Engineer: The target is Immunity protein 30 from Ruminococcus: MELKNHTNAQLYGIIEETEDLDKTGEAFEELMKRSSDDELVEFIEDMAYIEGVPYALDELMKRSPAKAFDMGMDILINNKGDHFLQACVWSACYDFNDTKTVTLMTQRKTPMGYSLTEAILLSMDSYPTNSFPPAFKKLIVDSYNDMPQEKKAEFSEMFDAFSNKF

The starting nanobody is: EVQLLESGGGEVQPGGSLRLSCAASGFKVSTSIMSWYRQAPGKQREWVSVIYVSGSIDYAESVKGRFTISRDNAKNTLYLQMSSLRAEDTAVYYCARIQRRSRDDYDISWGQGTLVTVKP

A model of the two together, with the target as the first chain:
């Protein structure tokens, strides 16, 4: 049955009941496509389904990129949701405006979880070395050092490359 | 800031009824997963009921048929109608807002609780 024919309650029912991540993702996509801008903003702010926020943010990015960017940076700076969400949000914001994303992240005062830290380290591979904010370097270093030992080992080459470059 | 403020607790005779209320602020009840939990003295906090965004409802087996969860979206309020109360229902009842990270992985925000005492 095509998801376009499902009510919002039925789409949420799929999200709430299935173990199939592809079906969950399809239900979130349809829900966001039919949502108004105000409904997308509300979904992102409420975070009743944290795993759904990237779908809402992606849709809002298509419609109102400046608004979506501001909301994404609010998530990153103020440590909203979890670090898996924040990794997705980082990627969306960085792709939209890499320099502004890096500059605004200096406002974040709390360590980052390992999924977000990994996403940032991957992005930094190609980021210019001049004028790199010292506060952002400190945030990355502190966050890496706070990782579980297994994750430190997993990301050590990436972190060493970052540390040597910046 | 998310806030959950329970009310409606009190003393009641066995077989009696109470309605608990949970006034929410900082988020919309209508688009949230809302739940009731309870904690009897000396026991672990236990799940009582949940209402999902879909409107789907579930109950712990011990309260099924006696308790009814509902919400008033206009008042941003969650309710628990309790009937046929028993001594073992004596507990502090907590309103909870649930944020789902993934299936079976949740963050829970708690209210301060309201005491329900069912006389022996």

Analyst: Every structure and binding outcome here is a prediction from a modelled interface, not a measurement.

Engineer: With each chain numbered sequentially, the first candidate changes the binder's Q to R at position 99, in CDR3. Is it a stronger or weaker binder than the starting design?

Analyst: Weaker, by prediction. Q99 hydrogen-bonds to the target's backbone at D46 and M47 and rests against I50. Arginine gives that up and only lies against M47, so a positive charge seems a poor substitute for those backbone bonds.

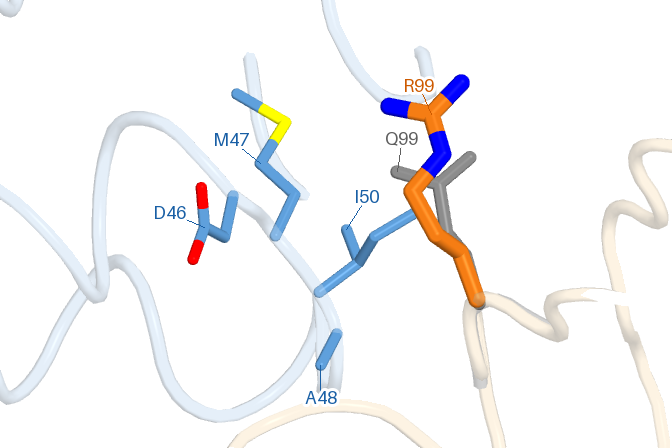
Q to R at position 99, with the old side chain gray, the new one orange and target D46, M47, A48 and I50 blue. In every panel, a dashed line is a polar contact in that particular model; the description keeps to bonds found in a majority of the models.

Engineer: What is the verdict on T to F at position 31, in CDR1?

Analyst: Detrimental to predicted binding. Threonine hydrogen-bonds to target D46, whereas phenylalanine has no polar group and leans on target E42. Binder S102 gains a backbone hydrogen bond to target E51, but binder Q99 loses its bond to the D46 backbone. The losses around D46 probably outweigh the gain.

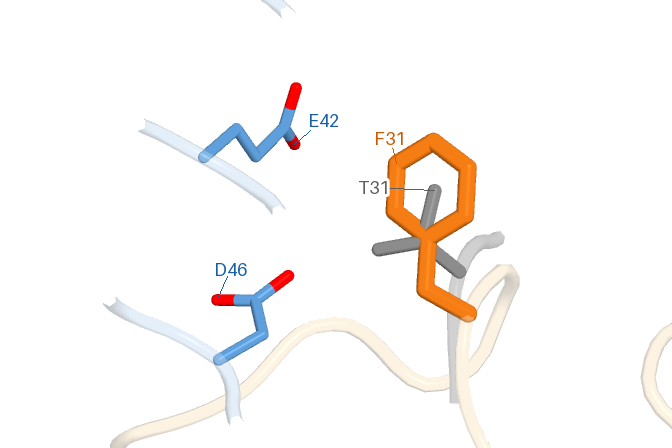
T to F at position 31, beside target E42 and D46.

Engineer: If the design takes R to F at position 101, in CDR3, which way does binding move?

Analyst: Downward, the model predicts. R101 sits against target D82 and forms a salt bridge with it, while the ring contacts target I50 instead. That hydrophobic contact apparently does not repay the lost charge.

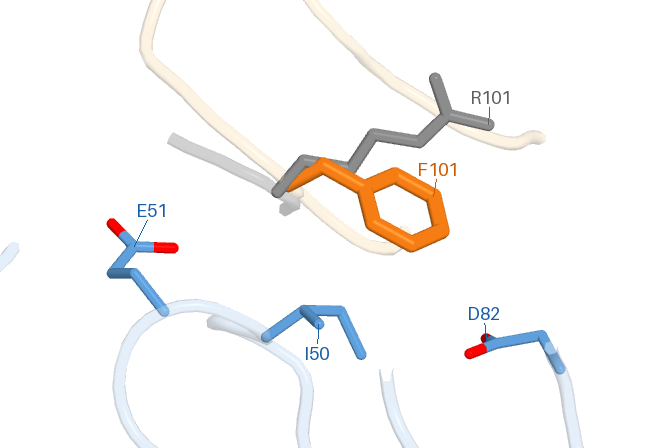
R to F at position 101, near target I50, E51 and D82.

Engineer: What is the expected affinity change for T to R at position 31?

Analyst: A predicted increase, making this the best design so far. In place of threonine's hydrogen bond to target D46, arginine lies along both E42 and D46 and forms salt bridges with them. Its reach and charge seem to suit this acidic stretch of helix. Elsewhere, binder K28 loses its contact and salt bridge with E42. At target E16, binder V53 loses a backbone hydrogen bond and binder R100 gains one.

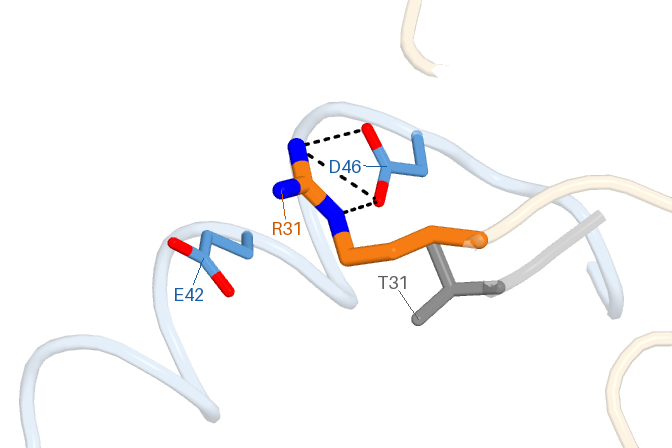
T to R at position 31, beside target E42 and D46.

Engineer: With R31 carried forward, is the target bound less tightly after R to I at position 103, in CDR3?

Analyst: No, about equally tightly in the prediction, so R103 stays. Isoleucine loses the salt bridge to target E19 but still touches it and lies against E17 too. Binder R101 picks up target I50, while binder D104 comes near the like-charged E19. Either these effects cancel or the bridge contributes little.

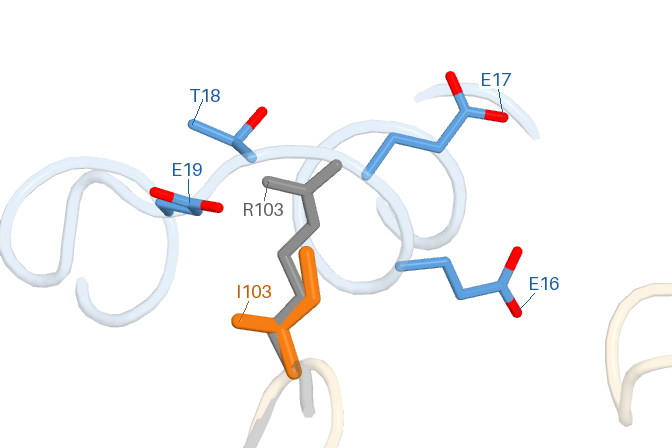
R to I at position 103, with target E16 through E19.

Engineer: Is R to Q at position 100, also in CDR3, likely to hurt the interaction?

Analyst: Yes, it is predicted to hurt badly. R100 fits against target I15 and Y49, hydrogen-bonds to the backbone of I15 and E16, and forms a salt bridge with E51. Glutamine keeps only the backbone-to-backbone bonds with target A48 and I50. Although binder R101 gains contact with I50, the arginine side chain at 100 looks like an anchor.

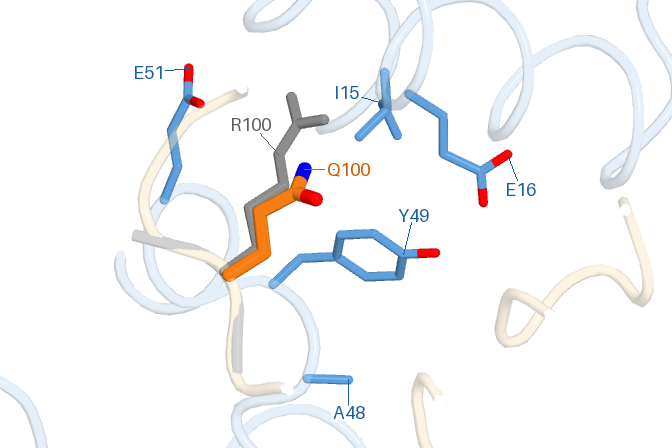
R to Q at position 100, among target I15, E16, A48, Y49 and E51.

Engineer: Does Y to W at position 52, in CDR2, give a stronger or weaker binder than the best design so far?

Analyst: Stronger, as modelled, and W52 is carried forward. Both rings rest on target E16, so the contacts alone do not explain the gain. The larger indole may cover more of that glutamate's side chain.

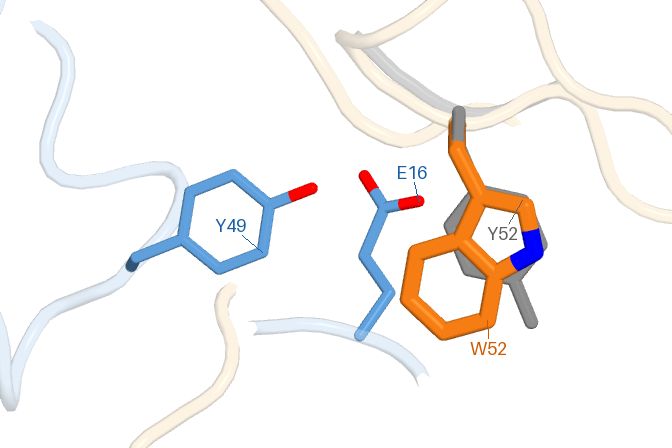
Y to W at position 52, near target E16 and Y49.

Engineer: And the verdict on V to M at neighbouring position 53?

Analyst: Beneficial for predicted binding, so M53 joins R31 and W52 in the best design so far. Methionine keeps valine's contacts with target Y12 and Y49, reaches A48 as well, and restores the backbone hydrogen bond to E16. A longer, flexible nonpolar chain probably fills the space by these tyrosines better.

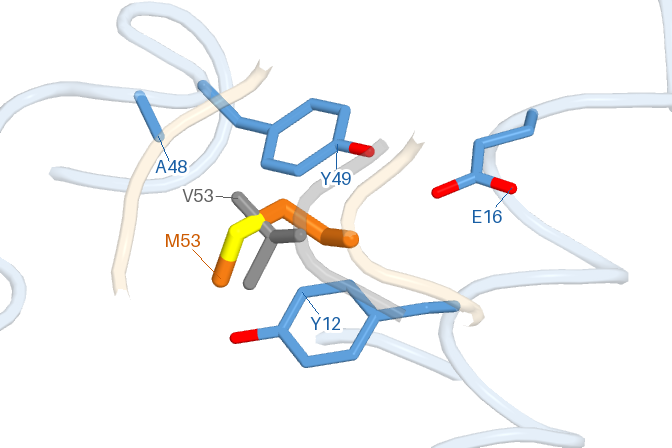
V to M at position 53, among target Y12, E16, A48 and Y49.

Engineer: Suppose that design acquires I to V at position 33, in CDR1. Where does binding go?

Analyst: Probably nowhere; the prediction stays flat and I33 remains. Both side chains touch target Y49, which suggests that isoleucine's extra carbon adds little.

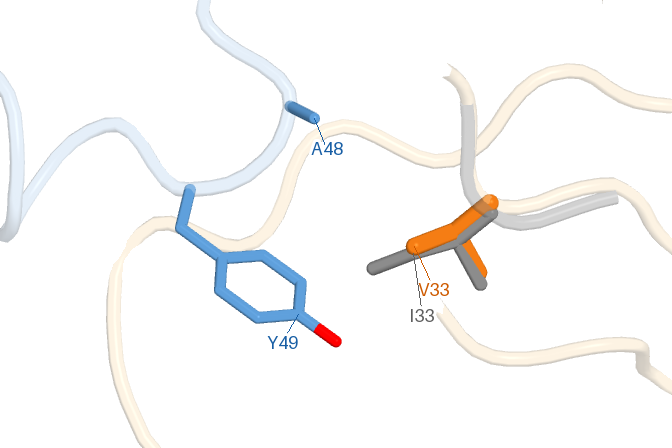
I to V at position 33, beside target A48 and Y49.

Engineer: What affinity change is expected from Q to N at position 99?

Analyst: A predicted decrease. In the best design so far, Q99 hydrogen-bonds to the target's backbone at D46. The shorter asparagine keeps that bond, adds another to the M47 backbone and touches I50. The contacts do not explain this result: a richer set of them need not mean a better design.

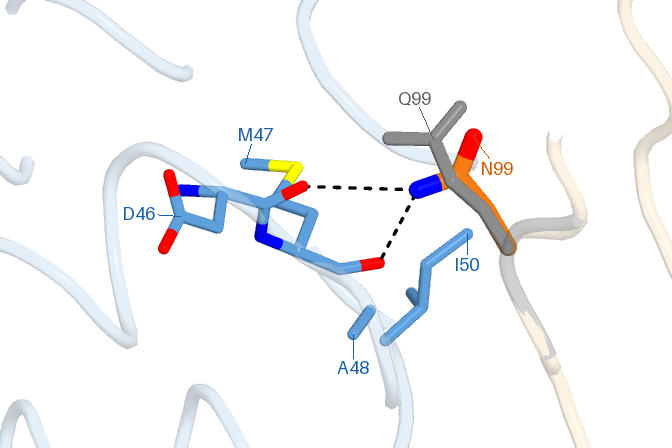
Q to N at position 99, with target D46, M47, A48 and I50.

Engineer: Is the target held less tightly after W to D at position 52?

Analyst: Yes, far less tightly, by prediction. Tryptophan lies against target E16, but with aspartate the binder cannot be placed reliably, so its contacts are unknown. A plausible cause is that the change removes a broad ring and puts a negative charge beside a glutamate.

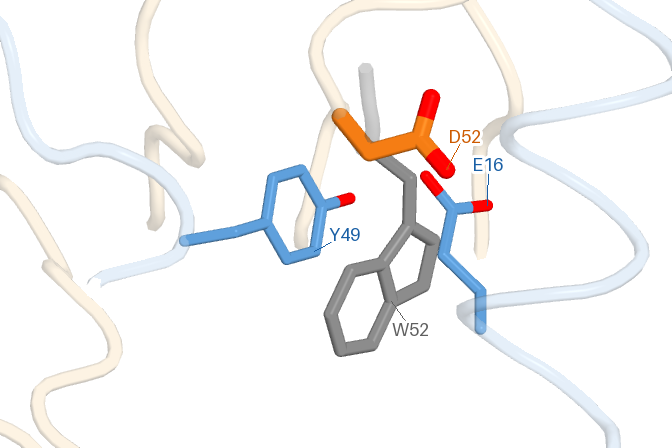
W to D at position 52, overlaid on the earlier design's pose, with target E16 and Y49.

Engineer: Would S to G at position 54, in CDR2, harm the interaction?

Analyst: Yes, the model suggests so. Serine nestles against target Y12 and hydrogen-bonds to E16 through both backbone and side chain. Glycine only grazes target A9, Y12 and E16. Losing the hydroxyl is a likely cause, and a looser loop may contribute.

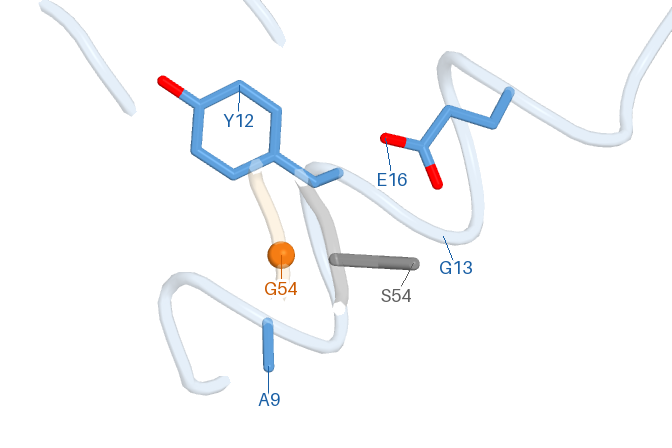
S to G at position 54, near target A9, Y12, G13 and E16.

Engineer: Is the candidate with R to K at position 101 stronger or weaker?

Analyst: Neither; its predicted binding is about on par, so R101 stays. By now the modelled arginine shows a backbone-to-backbone bond with target E51 and no salt bridge to D82. Lysine instead contacts target I50 and D82, and binder R103 gains a hydrogen bond to the target's E16 backbone. Either flexible, positive side chain seems to serve.

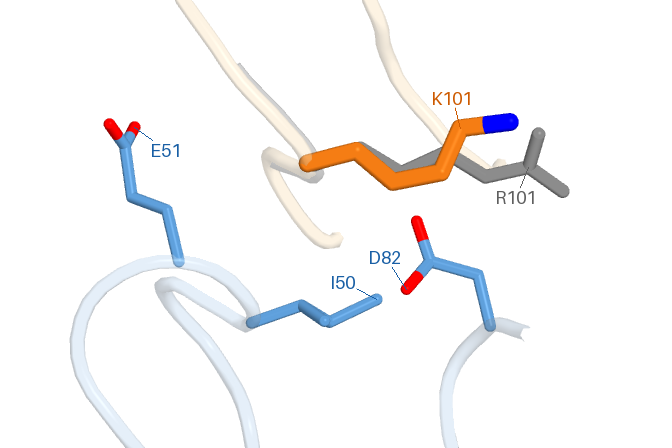
R to K at position 101, near target I50, E51 and D82.

Engineer: What is the verdict on M to W at position 53?

Analyst: Strongly detrimental to computed binding. Tryptophan still contacts target Y12, A48 and Y49, but the backbone hydrogen bond to E16 disappears. Binder S54 also loses its backbone bond to E16, and binder Q99 its bond to target D46. The rigid ring may be too bulky to let the surrounding loops seat properly.

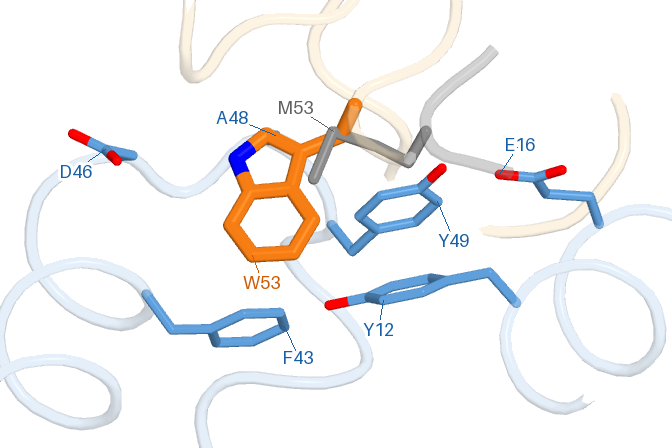
M to W at position 53, among target Y12, E16, D46, A48 and Y49.

Engineer: If the best design so far takes R to M at position 100, which way does binding move?

Analyst: Sharply downward, in the prediction. Methionine retains the backbone bonds with target A48 and I50 and the contact with Y49, but loses the E51 salt bridge and all contact with I15. The pose shifts, and binder M53 comes away from A48. With glutamine also faring so poorly, this site appears to need arginine's combination of reach, charge and hydrogen-bond donors.

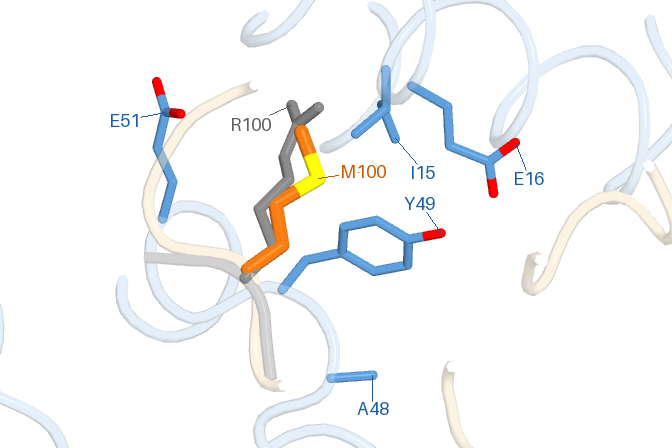
R to M at position 100, among target I15, E16, A48, Y49 and E51.

Engineer: What is the expected effect on affinity of R to Y at position 101?

Analyst: A computed decrease. Tyrosine lies against target I50 and D82, and the backbone bond to E51 is gone. Lysine makes the same trade without penalty, so those contacts do not account for it. Taken with phenylalanine, the result suggests that this acidic neighbourhood prefers a positive chain to an aromatic ring.

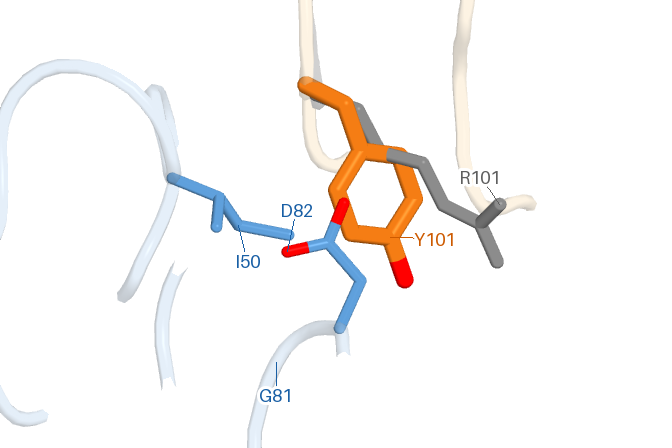
R to Y at position 101, near target I50, G81 and D82.

Engineer: Is the target bound less tightly after S to F at position 54?

Analyst: Yes, predicted binding is far weaker. Serine sits against target Y12 and bonds to E16, whereas the phenylalanine candidate has no trustworthy modelled arrangement. The ring cannot replace the hydroxyl's hydrogen bond, and there is probably no room for it so close to the helix.

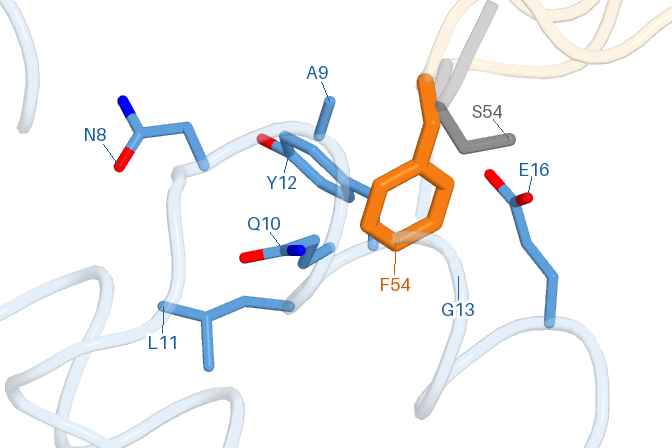
S to F at position 54, overlaid on the earlier design's pose, with target N8 through G13 and E16.

Engineer: Which design is best overall?

Analyst: The one combining T to R at position 31, Y to W at position 52 and V to M at position 53. It is predicted to bind far better than the start, with a confidently modelled interface. Its sequence is: EVQLLESGGGEVQPGGSLRLSCAASGFKVSRSIMSWYRQAPGKQREWVSVIWMSGSIDYAESVKGRFTISRDNAKNTLYLQMSSLRAEDTAVYYCARIQRRSRDDYDISWGQGTLVTVKP

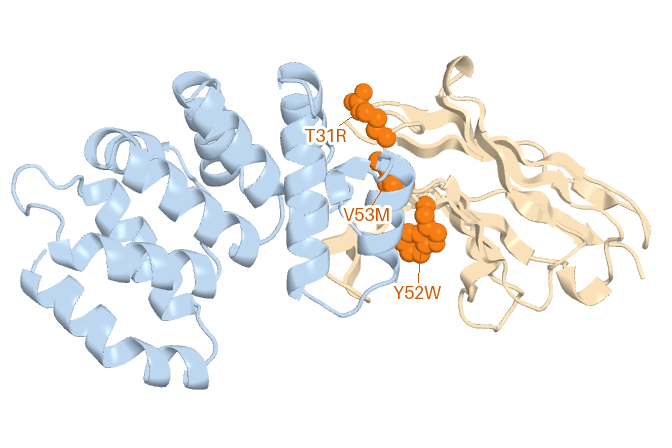
The whole final complex, with the target pale blue, the binder pale orange and side chains that differ from the start as orange spheres.

Engineer: What does this target want from a binder?

Analyst: The predictions favor well-placed positive charge on its acidic surface and a snug nonpolar fit around its Y12 and Y49. Binder R100 appears central, linking target I15, Y49 and E51, while binder R31 pairs with target E42 and D46. In CDR2, they favor a large aromatic at 52 against target E16, a flexible hydrophobic chain at 53, and a small hydrogen-bonding serine at 54.

Glutamine is the best residue tried at binder position 99, and 101 accepts arginine or lysine. There is also some latitude at 33, which tolerates valine, and at 103, which tolerates isoleucine.

They argue against phenylalanine at 31, aromatics at 101 and glycine at 54. The largest predicted penalties come from replacing R100, putting an acid at 52, or placing a bulky ring at 53 or 54.